The target is a MIP18 family-like domain-containing protein from bacteria, and the sequence shown may be one domain of it.

Target sequence: MTREEVYQAIEKVEHPEIAATLVELGMILDISVQGQTATVAMALPTLGIPEMVQVALSDSLRQPIENLGLKMEVEFFEMTDQAKNNFFQMAQARWKGSI

The binder is an antibody Fv, a heavy and a light variable domain, with each chain numbered straight through from its first residue.

Starting design, heavy then light: VH: EVQLVESGGGLVKPGGSLRLSCAASGFDFKGSFMHWVRQAPGKGLEWVSSIYAGGDNAYYADSVKGRFTISRDNSGNSLFLQMNSLRVEDTAVYYCARGPLRLEGNSLVYPIPNWGQGTLVTVSS VL: QSVLTQTPSASGTPGQRVTISCSGSRSNIGRFDVYWFQQFPGAAPQLLIYRDDERRSGVPARFSGSKSDTSASLAISGLRSEDEAHYYCAAWDRSLNELVFGGGTKVTVL

Predicted structure:
Amino acid sequence: MTREEVYQAIEKVEHPEIAATLVELGMILDISVQGQTATVAMALPTLGIPEMVQVALSDSLRQPIENLGLKMEVEFFEMTDQAKNNFFQMAQARWKGSI
Amino acid sequence: EVQLVESGGGLVKPGGSLRLSCAASGFDFKGSFMHWVRQAPGKGLEWVSSIYAGGDNAYYADSVKGRFTISRDNSGNSLFLQMNSLRVEDTAVYYCARGPLRLEGNSLVYPIPNWGQGTLVTVSS
Amino acid sequence: QSVLTQTPSASGTPGQRVTISCSGSRSNIGRFDVYWFQQFPGAAPQLLIYRDDERRSGVPARFSGSKSDTSASLAISGLRSEDEAHYYCAAWDRSLNELVFGGGTKVTVL
Repeated sequence: MTREEVYQAIEKVEHPEIAATLVELGMILDISVQGQTATVAMALPTLGIPEMVQVALSDSLRQPIENLGLKMEVEFFEMTDQAKNNFFQMAQARWKGSI
Repeated sequence: EVQLVESGGGLVKPGGSLRLSCAASGFDFKGSFMHWVRQAPGKGLEWVSSIYAGGDNAYYADSVKGRFTISRDNSGNSLFLQMNSLRVEDTAVYYCARGPLRLEGNSLVYPIPNWGQGTLVTVSS
Repeated sequence: QSVLTQTPSASGTPGQRVTISCSGSRSNIGRFDVYWFQQFPGAAPQLLIYRDDERRSGVPARFSGSKSDTSASLAISGLRSEDEAHYYCAAWDRSLNELVFGGGTKVTVL
């Protein structure tokens, strides 16, 4: 599996609470593949949340990557100020109306 | 609206096992953290375990690691706690709690707004 | 032995202000959101405050939360007899990777 194949598998994955893809939100920084492991470098608007909450934000990537026969690992980084501003503007505009 | 109903509590001898269940309704179960929190009689609250929808994202208090297993059935909107090798100090009311992840303003929030009424586990000879 | 240290009791007469303290560390209160729960006898805990100072919908404005460094406080102004309950602070802890609670504060209305 190549980096491009992993990217294609996840590029349309949406945030569970925002009507936007993780790529559109600026949350996917890089992908690397070594052996049977895909490592996703993921950007978050803050790292001031518990590790289990950070991991939960990556959960929507797991099934698409595992469907390729790969184990997913994620590394978390904090967004730059400009990326945070873009993230929050998009999130506020597209927050799920939910139920 | 949101309802959480625990069951499966009872009296068990030390070294025994119990399986707790929590029936959930009124929210998107598969998209939420679920927690077990216990309270020994006359004592404070103690977190036991949490699980997120991904199934492999289970977390445990040190006091229960290796003895308790949290699991969930997303199609059946049910949370479980398998409790093995029970000890007297595990005697408590066990609460099921919902932990949604939300965006409020420019802040990511992870409150614990909904709790069941609990099920009593008594470990005694 | 709670990871977070709370004053064990507080009391006041109706109309007074009561403050409950919760002391933690850089691995919990100093890093992550603080919760406050109210628990009446025989009932499940109820969320009052999350994210340090945000009231849950329906919680009266006389409840207020605050945080400074590694300590948190819950204030109840205009104390009422219905406020007699146990109050627990909580926060996630980075070192333990657990949700940790204070030992609870019993508020008595005299």

No assay was run: the structures are computed, the rankings are computed, and every effect on binding is predicted by a model rather than measured. In the starting model the antibody sits over a helical stretch of the target, Glu51 to Asp59, and the loop just before it, Pro45 to Pro50. Heavy Phe33, Tyr52 and Tyr59 lie along the helix at Met52, Val53, Ala56 and Asp59. The long third heavy loop reaches further: Leu103 and Asn106 meet the target's Phe88, Ala91, Gln92 and Trp95, while Leu108 and Tyr110 cover Ile49 and its neighbours. Light Phe32 and Trp92 close over Pro50. Each round below changes the working design, the best one so far.

Q: Heavy Tyr52 is in the second heavy loop. What does the replacement Tyr52→Asp do?

A: It ranks lower, and Tyr52 stays. The tyrosine lies against the target's Ala56 and Asp59. Aspartate gives up that aromatic surface and places a negative charge near Asp59, which is also negative; heavy Asp56 now comes close to Asp59 too. Repulsion between like charges is a likely reason for the drop.

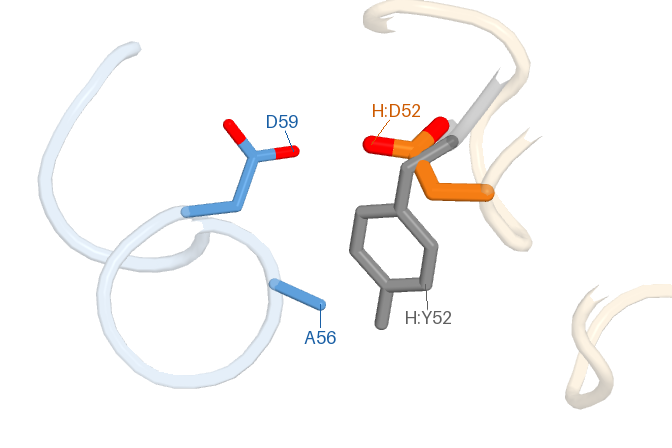
Close-up of heavy Tyr52→Asp, with the old side chain gray, the new one orange, and the target's Ala56 and Asp59 blue. Only one of the repeated predictions is pictured each time, with dashes for its possible hydrogen bonds; some don't hold up in repeat predictions, and the text doesn't count them.

Q: Heavy Phe33 is in the first heavy loop. What if a hydroxyl is added, Phe33→Tyr?

A: This version ranks higher and becomes the working design. Phe33 touches the target's Met52, Val53 and Ala56; Tyr33 keeps only Val53, so its own contacts don't account for the gain. The whole pose shifts, however. The side chains of heavy Tyr52 and Arg98 now hydrogen-bond to the target's backbone at Ala56 and Ile99, and heavy Asp56 is no longer near the like-charged Glu66. The hydrogen bond from heavy Asn57 to Asp59 is lost. The new polar contacts may outweigh that loss.

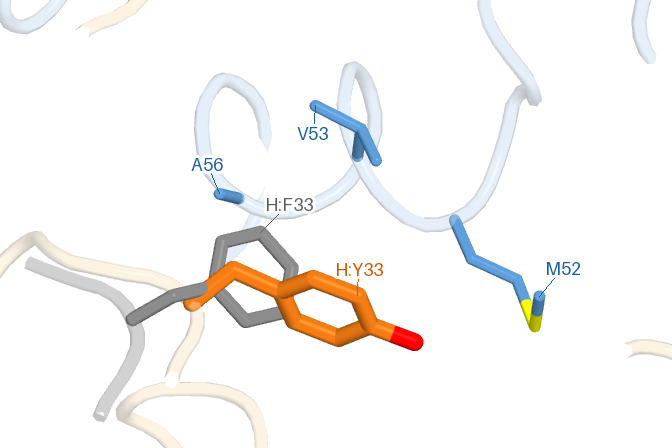
Close-up of heavy Phe33→Tyr beside the target's Met52, Val53 and Ala56.

Q: Heavy Asn106 is in the third heavy loop. How does Asn106→Asp fare, a swap of nearly equal size?

A: It ranks far lower, so asparagine is kept. Asn106 rests on the target's Phe88 and hydrogen-bonds to Gln92. With aspartate, the model finds no placement it can trust, so there are no new contacts to read. Since size hardly changes, the added negative charge is the natural suspect.

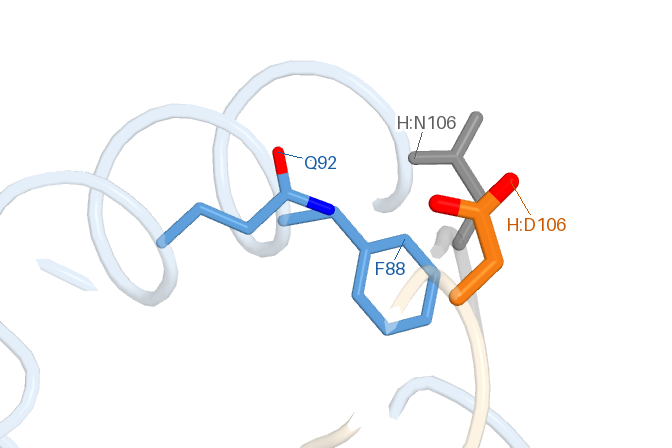
Close-up of heavy Asn106→Asp beside the target's Phe88 and Gln92.

Q: Light Asp33 is in the first light loop. What follows from Asp33→Asn, which removes a charge and keeps the size?

A: The variant ranks far lower, and the working design keeps Asp33. That residue sits against the target's Gly48, and the two are joined backbone to backbone by a hydrogen bond. Asparagine leaves the model without a dependable pose. The charge seems to matter, but the listed contacts don't show how, because the hydrogen bond doesn't involve the side chain.

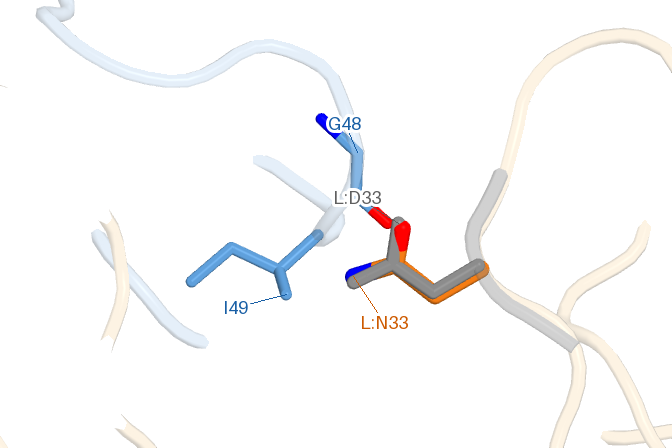
Close-up of light Asp33→Asn, laid onto the earlier design's pose, beside the target's Gly48 and Ile49.

Q: Now two loops change at once: heavy Leu108→Tyr + light Phe32→Ile. Does the pair help?

A: No, the pair ranks far lower and neither replacement is kept. In the working design, heavy Leu108 nestles among the target's Pro45, Thr46, Phe87, Phe88 and Trp95, and its backbone hydrogen-bonds to Thr46. Light Phe32 covers Gly48, Ile49 and Pro50. The modelled interface is no longer reliable after the change. Tyrosine is bulkier and more polar than leucine, and isoleucine lacks an aromatic ring, but the round can't say which change does the harm.

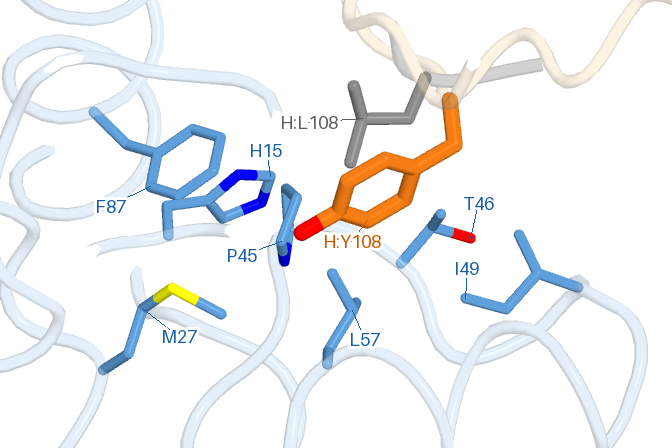
Close-up of heavy Leu108→Tyr beside the target's His15, Met27, Pro45, Thr46, Ile49, Leu57 and Phe87.

Q: Two neighbours in the first light loop change together: light Phe32→Ser + light Asp33→Glu. Where does this land?

A: It ranks lower, and both original residues stay. Phe32 had covered the target's Gly48, Ile49 and Pro50; Ser32 holds no lasting contact. Glu33 keeps the negative charge but only grazes Gly48, and the backbone hydrogen bond there is gone. Heavy Tyr110 gains Pro50, while heavy Tyr52 loses its hydrogen bond to the backbone of Ala56. Lost aromatic surface probably contributes, though the two changes aren't separated.

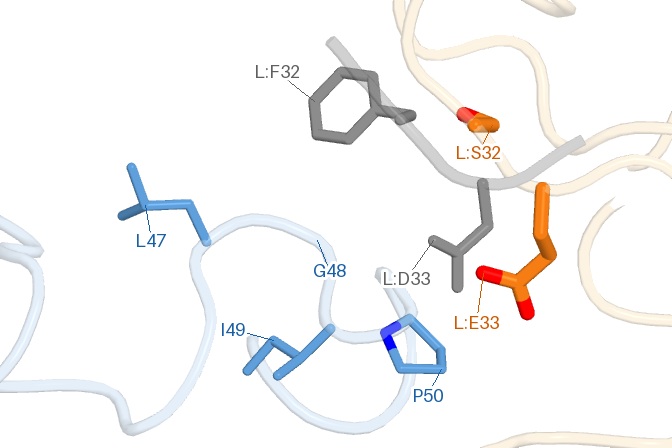
Close-up of light Phe32→Ser and Asp33→Glu beside the target's Leu47, Gly48, Ile49 and Pro50.

Q: What about heavy Gly26→Leu, at the edge of the first heavy loop, + light Asp33→Ser?

A: Together they rank far lower, so the working design is unchanged. Heavy Gly26 has only a marginal contact with the target's Ile99, whereas light Asp33 holds Gly48 through the backbone. The model can't place the variant with confidence. Losing Asp33 might be enough by itself, given how far Asp33→Asn fell, but the leucine isn't cleared of blame.

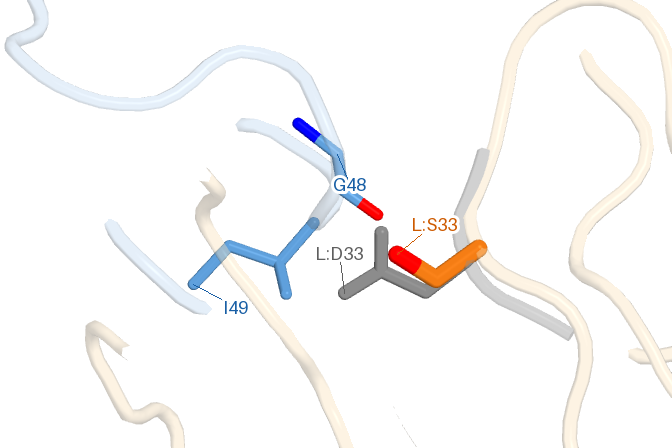
Close-up of light Asp33→Ser, laid onto the earlier design's pose, beside the target's Gly48 and Ile49.

Q: Heavy Tyr52→Pro + heavy Gly105→Asp alters the second and third heavy loops. What happens?

A: The pair ranks far lower and is dropped. Tyr52 covers the target's Ala56 and Asp59, and its side chain hydrogen-bonds to the backbone of Ala56 and Leu57. Gly105 uses its own backbone to hydrogen-bond to Gln92. No trustworthy pose remains. Proline can't supply tyrosine's ring or hydroxyl, a plausible part of the loss; the share due to Asp105 is unknown.

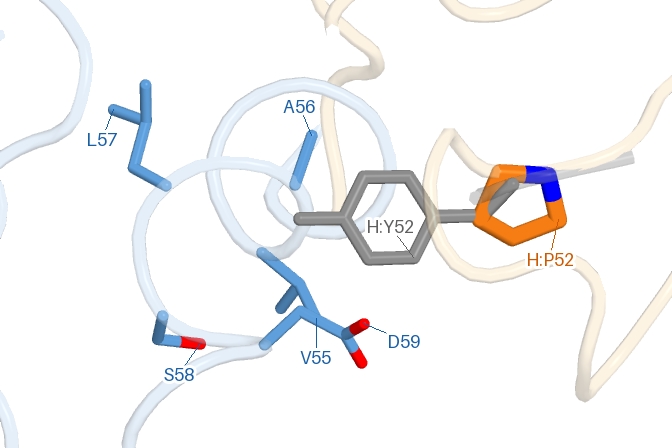
Close-up of heavy Tyr52→Pro, laid onto the earlier design's pose, beside the target's Val55, Ala56, Leu57, Ser58 and Asp59.

Q: Heavy position 33 now holds tyrosine. Would a larger aromatic, Tyr33→Trp, do better?

A: It ranks far lower, and Tyr33 stays. Tyrosine touches the target's Val53; tryptophan moves to Met52. Heavy Asn57 regains a hydrogen bond to Asp59, but heavy Tyr52 and Arg98 lose theirs to the backbone of Ala56 and Ile99, and light Asp33 loses its backbone link to Gly48. Tryptophan's extra bulk may be what disturbs these contacts.

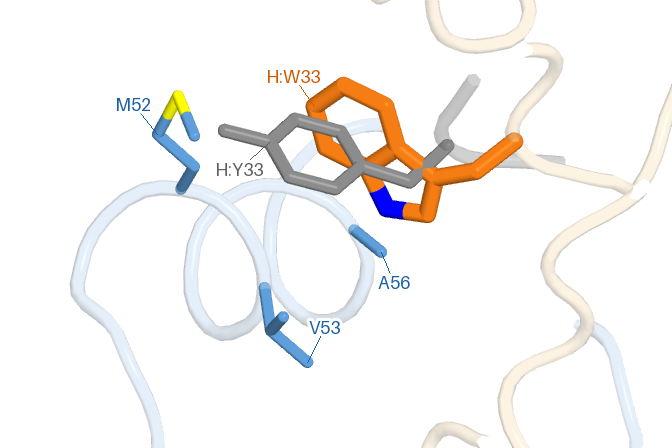
Close-up of heavy Tyr33→Trp beside the target's Met52, Val53 and Ala56.

Q: Heavy Tyr33→His + heavy Gly105→Ala offers a smaller ring at 33 and one extra methyl at 105. Is that tolerated?

A: This pair ranks far lower, and both residues revert. Tyr33 rests on the target's Val53, and Gly105 hydrogen-bonds to Gln92 through its backbone. The variant has no reliable pose, so the contacts can't explain the fall. Histidine is smaller and more polar than tyrosine, which may suit Val53 less, but either replacement could be responsible.

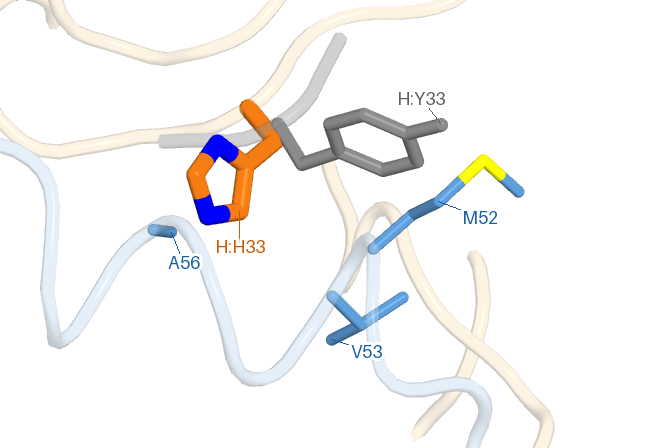
Close-up of heavy Tyr33→His, laid onto the earlier design's pose, beside the target's Met52, Val53 and Ala56.

Q: Light Phe32 returns, alone this time. What does Phe32→Tyr bring?

A: It ranks higher, and light Tyr32 joins the working design. Phenylalanine covered the target's Gly48, Ile49 and Pro50; tyrosine keeps Pro50, adds Glu51 and hydrogen-bonds to it. Light Trp92 also reaches Glu51, and heavy Ser50 meets Met52. Heavy Tyr52 loses its hydrogen bond to the backbone of Ala56. A ring that also carries a polar group seems well matched to a proline beside a glutamate.

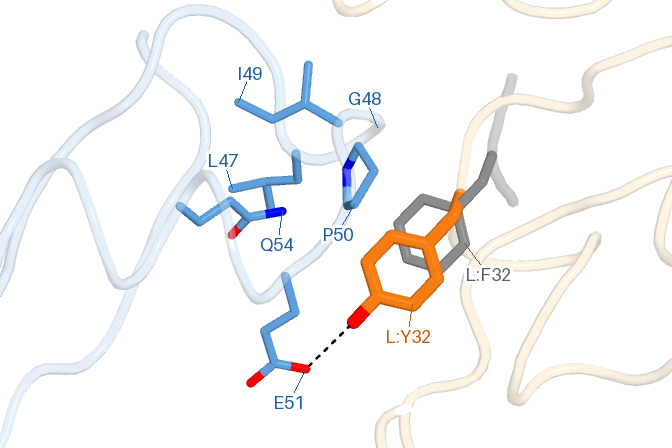
Close-up of light Phe32→Tyr beside the target's Leu47, Gly48, Ile49, Pro50, Glu51 and Gln54.

Q: Two replacements fall in the second heavy loop: heavy Ala53→Gly + heavy Asn57→Leu. What is their joint effect?

A: The pair ranks higher, and both are carried forward. Residue 53 has no steady target contact before or after. Asn57 merely brushes the target's Asp59, while Leu57 settles on Val55 and Ala56. Heavy His35 also gains Met52, and heavy Leu101 gains Trp95. Greasy leucine against valine and alanine is a sensible explanation, though the glycine's part is untested.

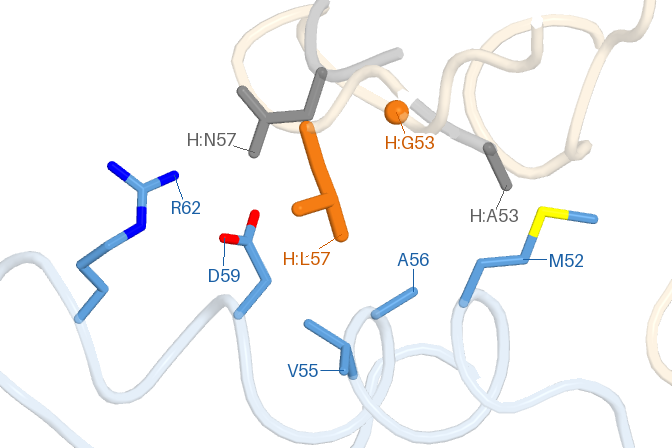
Close-up of heavy Asn57→Leu and Ala53→Gly beside the target's Met52, Val55, Ala56, Asp59 and Arg62.

Q: Heavy Met34→Leu + heavy Ser50→Phe comes next, with position 50 facing the helix. Which way does it go?

A: It ranks higher, and both replacements are kept. Residue 34 makes no steady contact with the target in either form. Ser50 touches Met52, and Phe50 covers both Met52 and Val53. Light Tyr32 gives up Pro50. The larger nonpolar surface at 50 probably helps, but Leu34 could contribute from within the antibody.

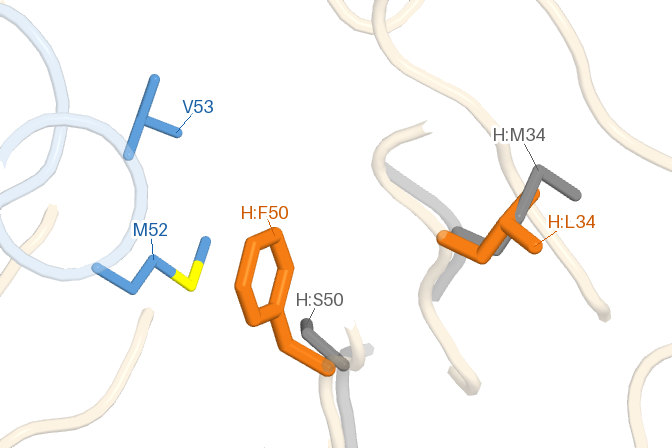
Close-up of heavy Ser50→Phe and Met34→Leu beside the target's Met52 and Val53.

Q: What if heavy Phe50→Ser + heavy Tyr110→Phe is tried on this design?

A: It ranks far lower, and the working design stands. Ser50 keeps Met52 but loses Val53. Phe110 trades Ile49 for Met52 while holding Pro50 and Val53. Heavy Tyr33 and Leu101 gain contacts on the helix, yet heavy His35 leaves Met52 and light Tyr32 loses Glu51 entirely. Less nonpolar cover at 50 is a reasonable partial cause; the effect of removing the hydroxyl at 110 can't be separated.

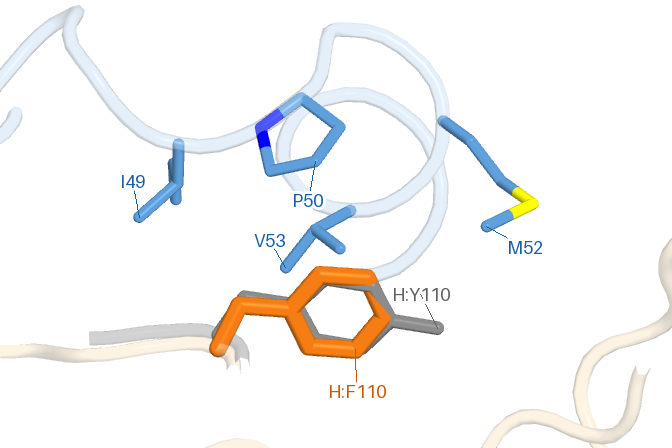
Close-up of heavy Tyr110→Phe beside the target's Ile49, Pro50, Met52 and Val53.

Q: Heavy Ser107 is next to Asn106. How does a negative charge do here, Ser107→Asp?

A: It ranks level with the working design, which keeps serine. Both side chains only skim the target's Phe88, and no other contact changes. With so little contact at stake, a neutral result is unsurprising.

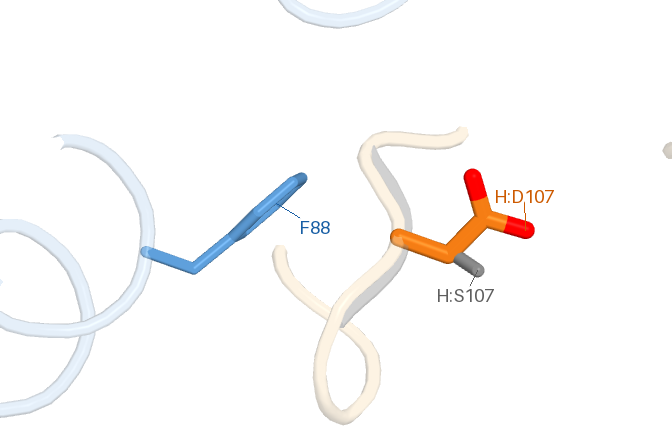
Close-up of heavy Ser107→Asp beside the target's Phe88.

Q: One replacement in each chain now: heavy Leu101→Phe + light Tyr32→Asn. Does the pair improve matters?

A: It ranks far lower, and neither is adopted. Leu101 lies against the target's Trp95, and light Tyr32 both touches and hydrogen-bonds to Glu51. The variant yields no dependable pose. Asparagine lacks tyrosine's ring, which may matter, but the bulkier Phe101 could be equally at fault.

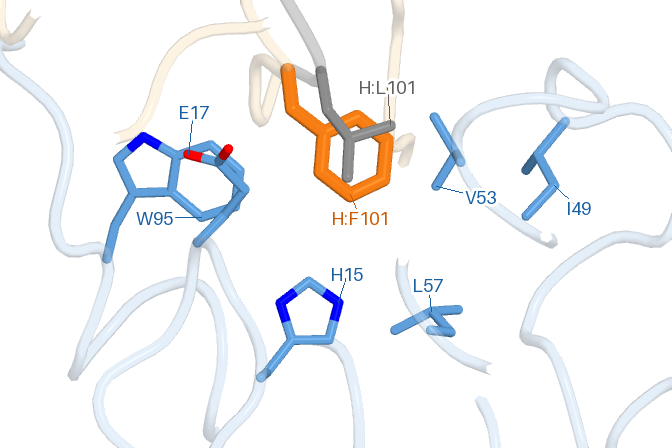
Close-up of heavy Leu101→Phe beside the target's His15, Glu17, Ile49, Val53, Leu57 and Trp95.

The overall best is therefore the design from the heavy Met34→Leu + Ser50→Phe round. It also carries heavy Phe33→Tyr, Ala53→Gly and Asn57→Leu and light Phe32→Tyr, and it ranks far higher than the start, with a confidently predicted interface.

Final design, heavy then light: VH: EVQLVESGGGLVKPGGSLRLSCAASGFDFKGSYLHWVRQAPGKGLEWVSFIYGGGDLAYYADSVKGRFTISRDNSGNSLFLQMNSLRVEDTAVYYCARGPLRLEGNSLVYPIPNWGQGTLVTVSS VL: QSVLTQTPSASGTPGQRVTISCSGSRSNIGRYDVYWFQQFPGAAPQLLIYRDDERRSGVPARFSGSKSDTSASLAISGLRSEDEAHYYCAAWDRSLNELVFGGGTKVTVL

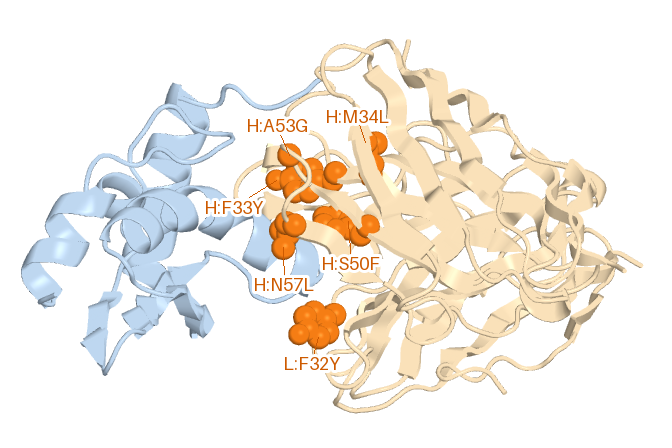
The whole final complex, with the target pale blue, the binder pale orange, and the side chains that differ from the start shown as orange spheres.

What does this target want from a binder? Along its helix, the predictions favor nonpolar and aromatic cover: heavy Phe50 on Met52 and Val53, and Leu57 on Val55 and Ala56, though each arrived with a partner. Heavy 33 favors tyrosine over phenylalanine or tryptophan. Heavy 52 favors tyrosine, and a negative charge there, near the target's Asp59, is best avoided.

At Glu51, light Tyr32 supplies a ring and a hydrogen bond, and the final model adds a salt bridge from light Arg94. Light Asp33, beside Gly48, is best left alone, since even asparagine falls far. In the third heavy loop, Asn106 should stay neutral for Gln92, while its neighbour 107 tolerates aspartate. Keeping Gly105, Leu101, Leu108 and Tyr110 is the cautious choice, because every change there ranked far lower, but always alongside another replacement.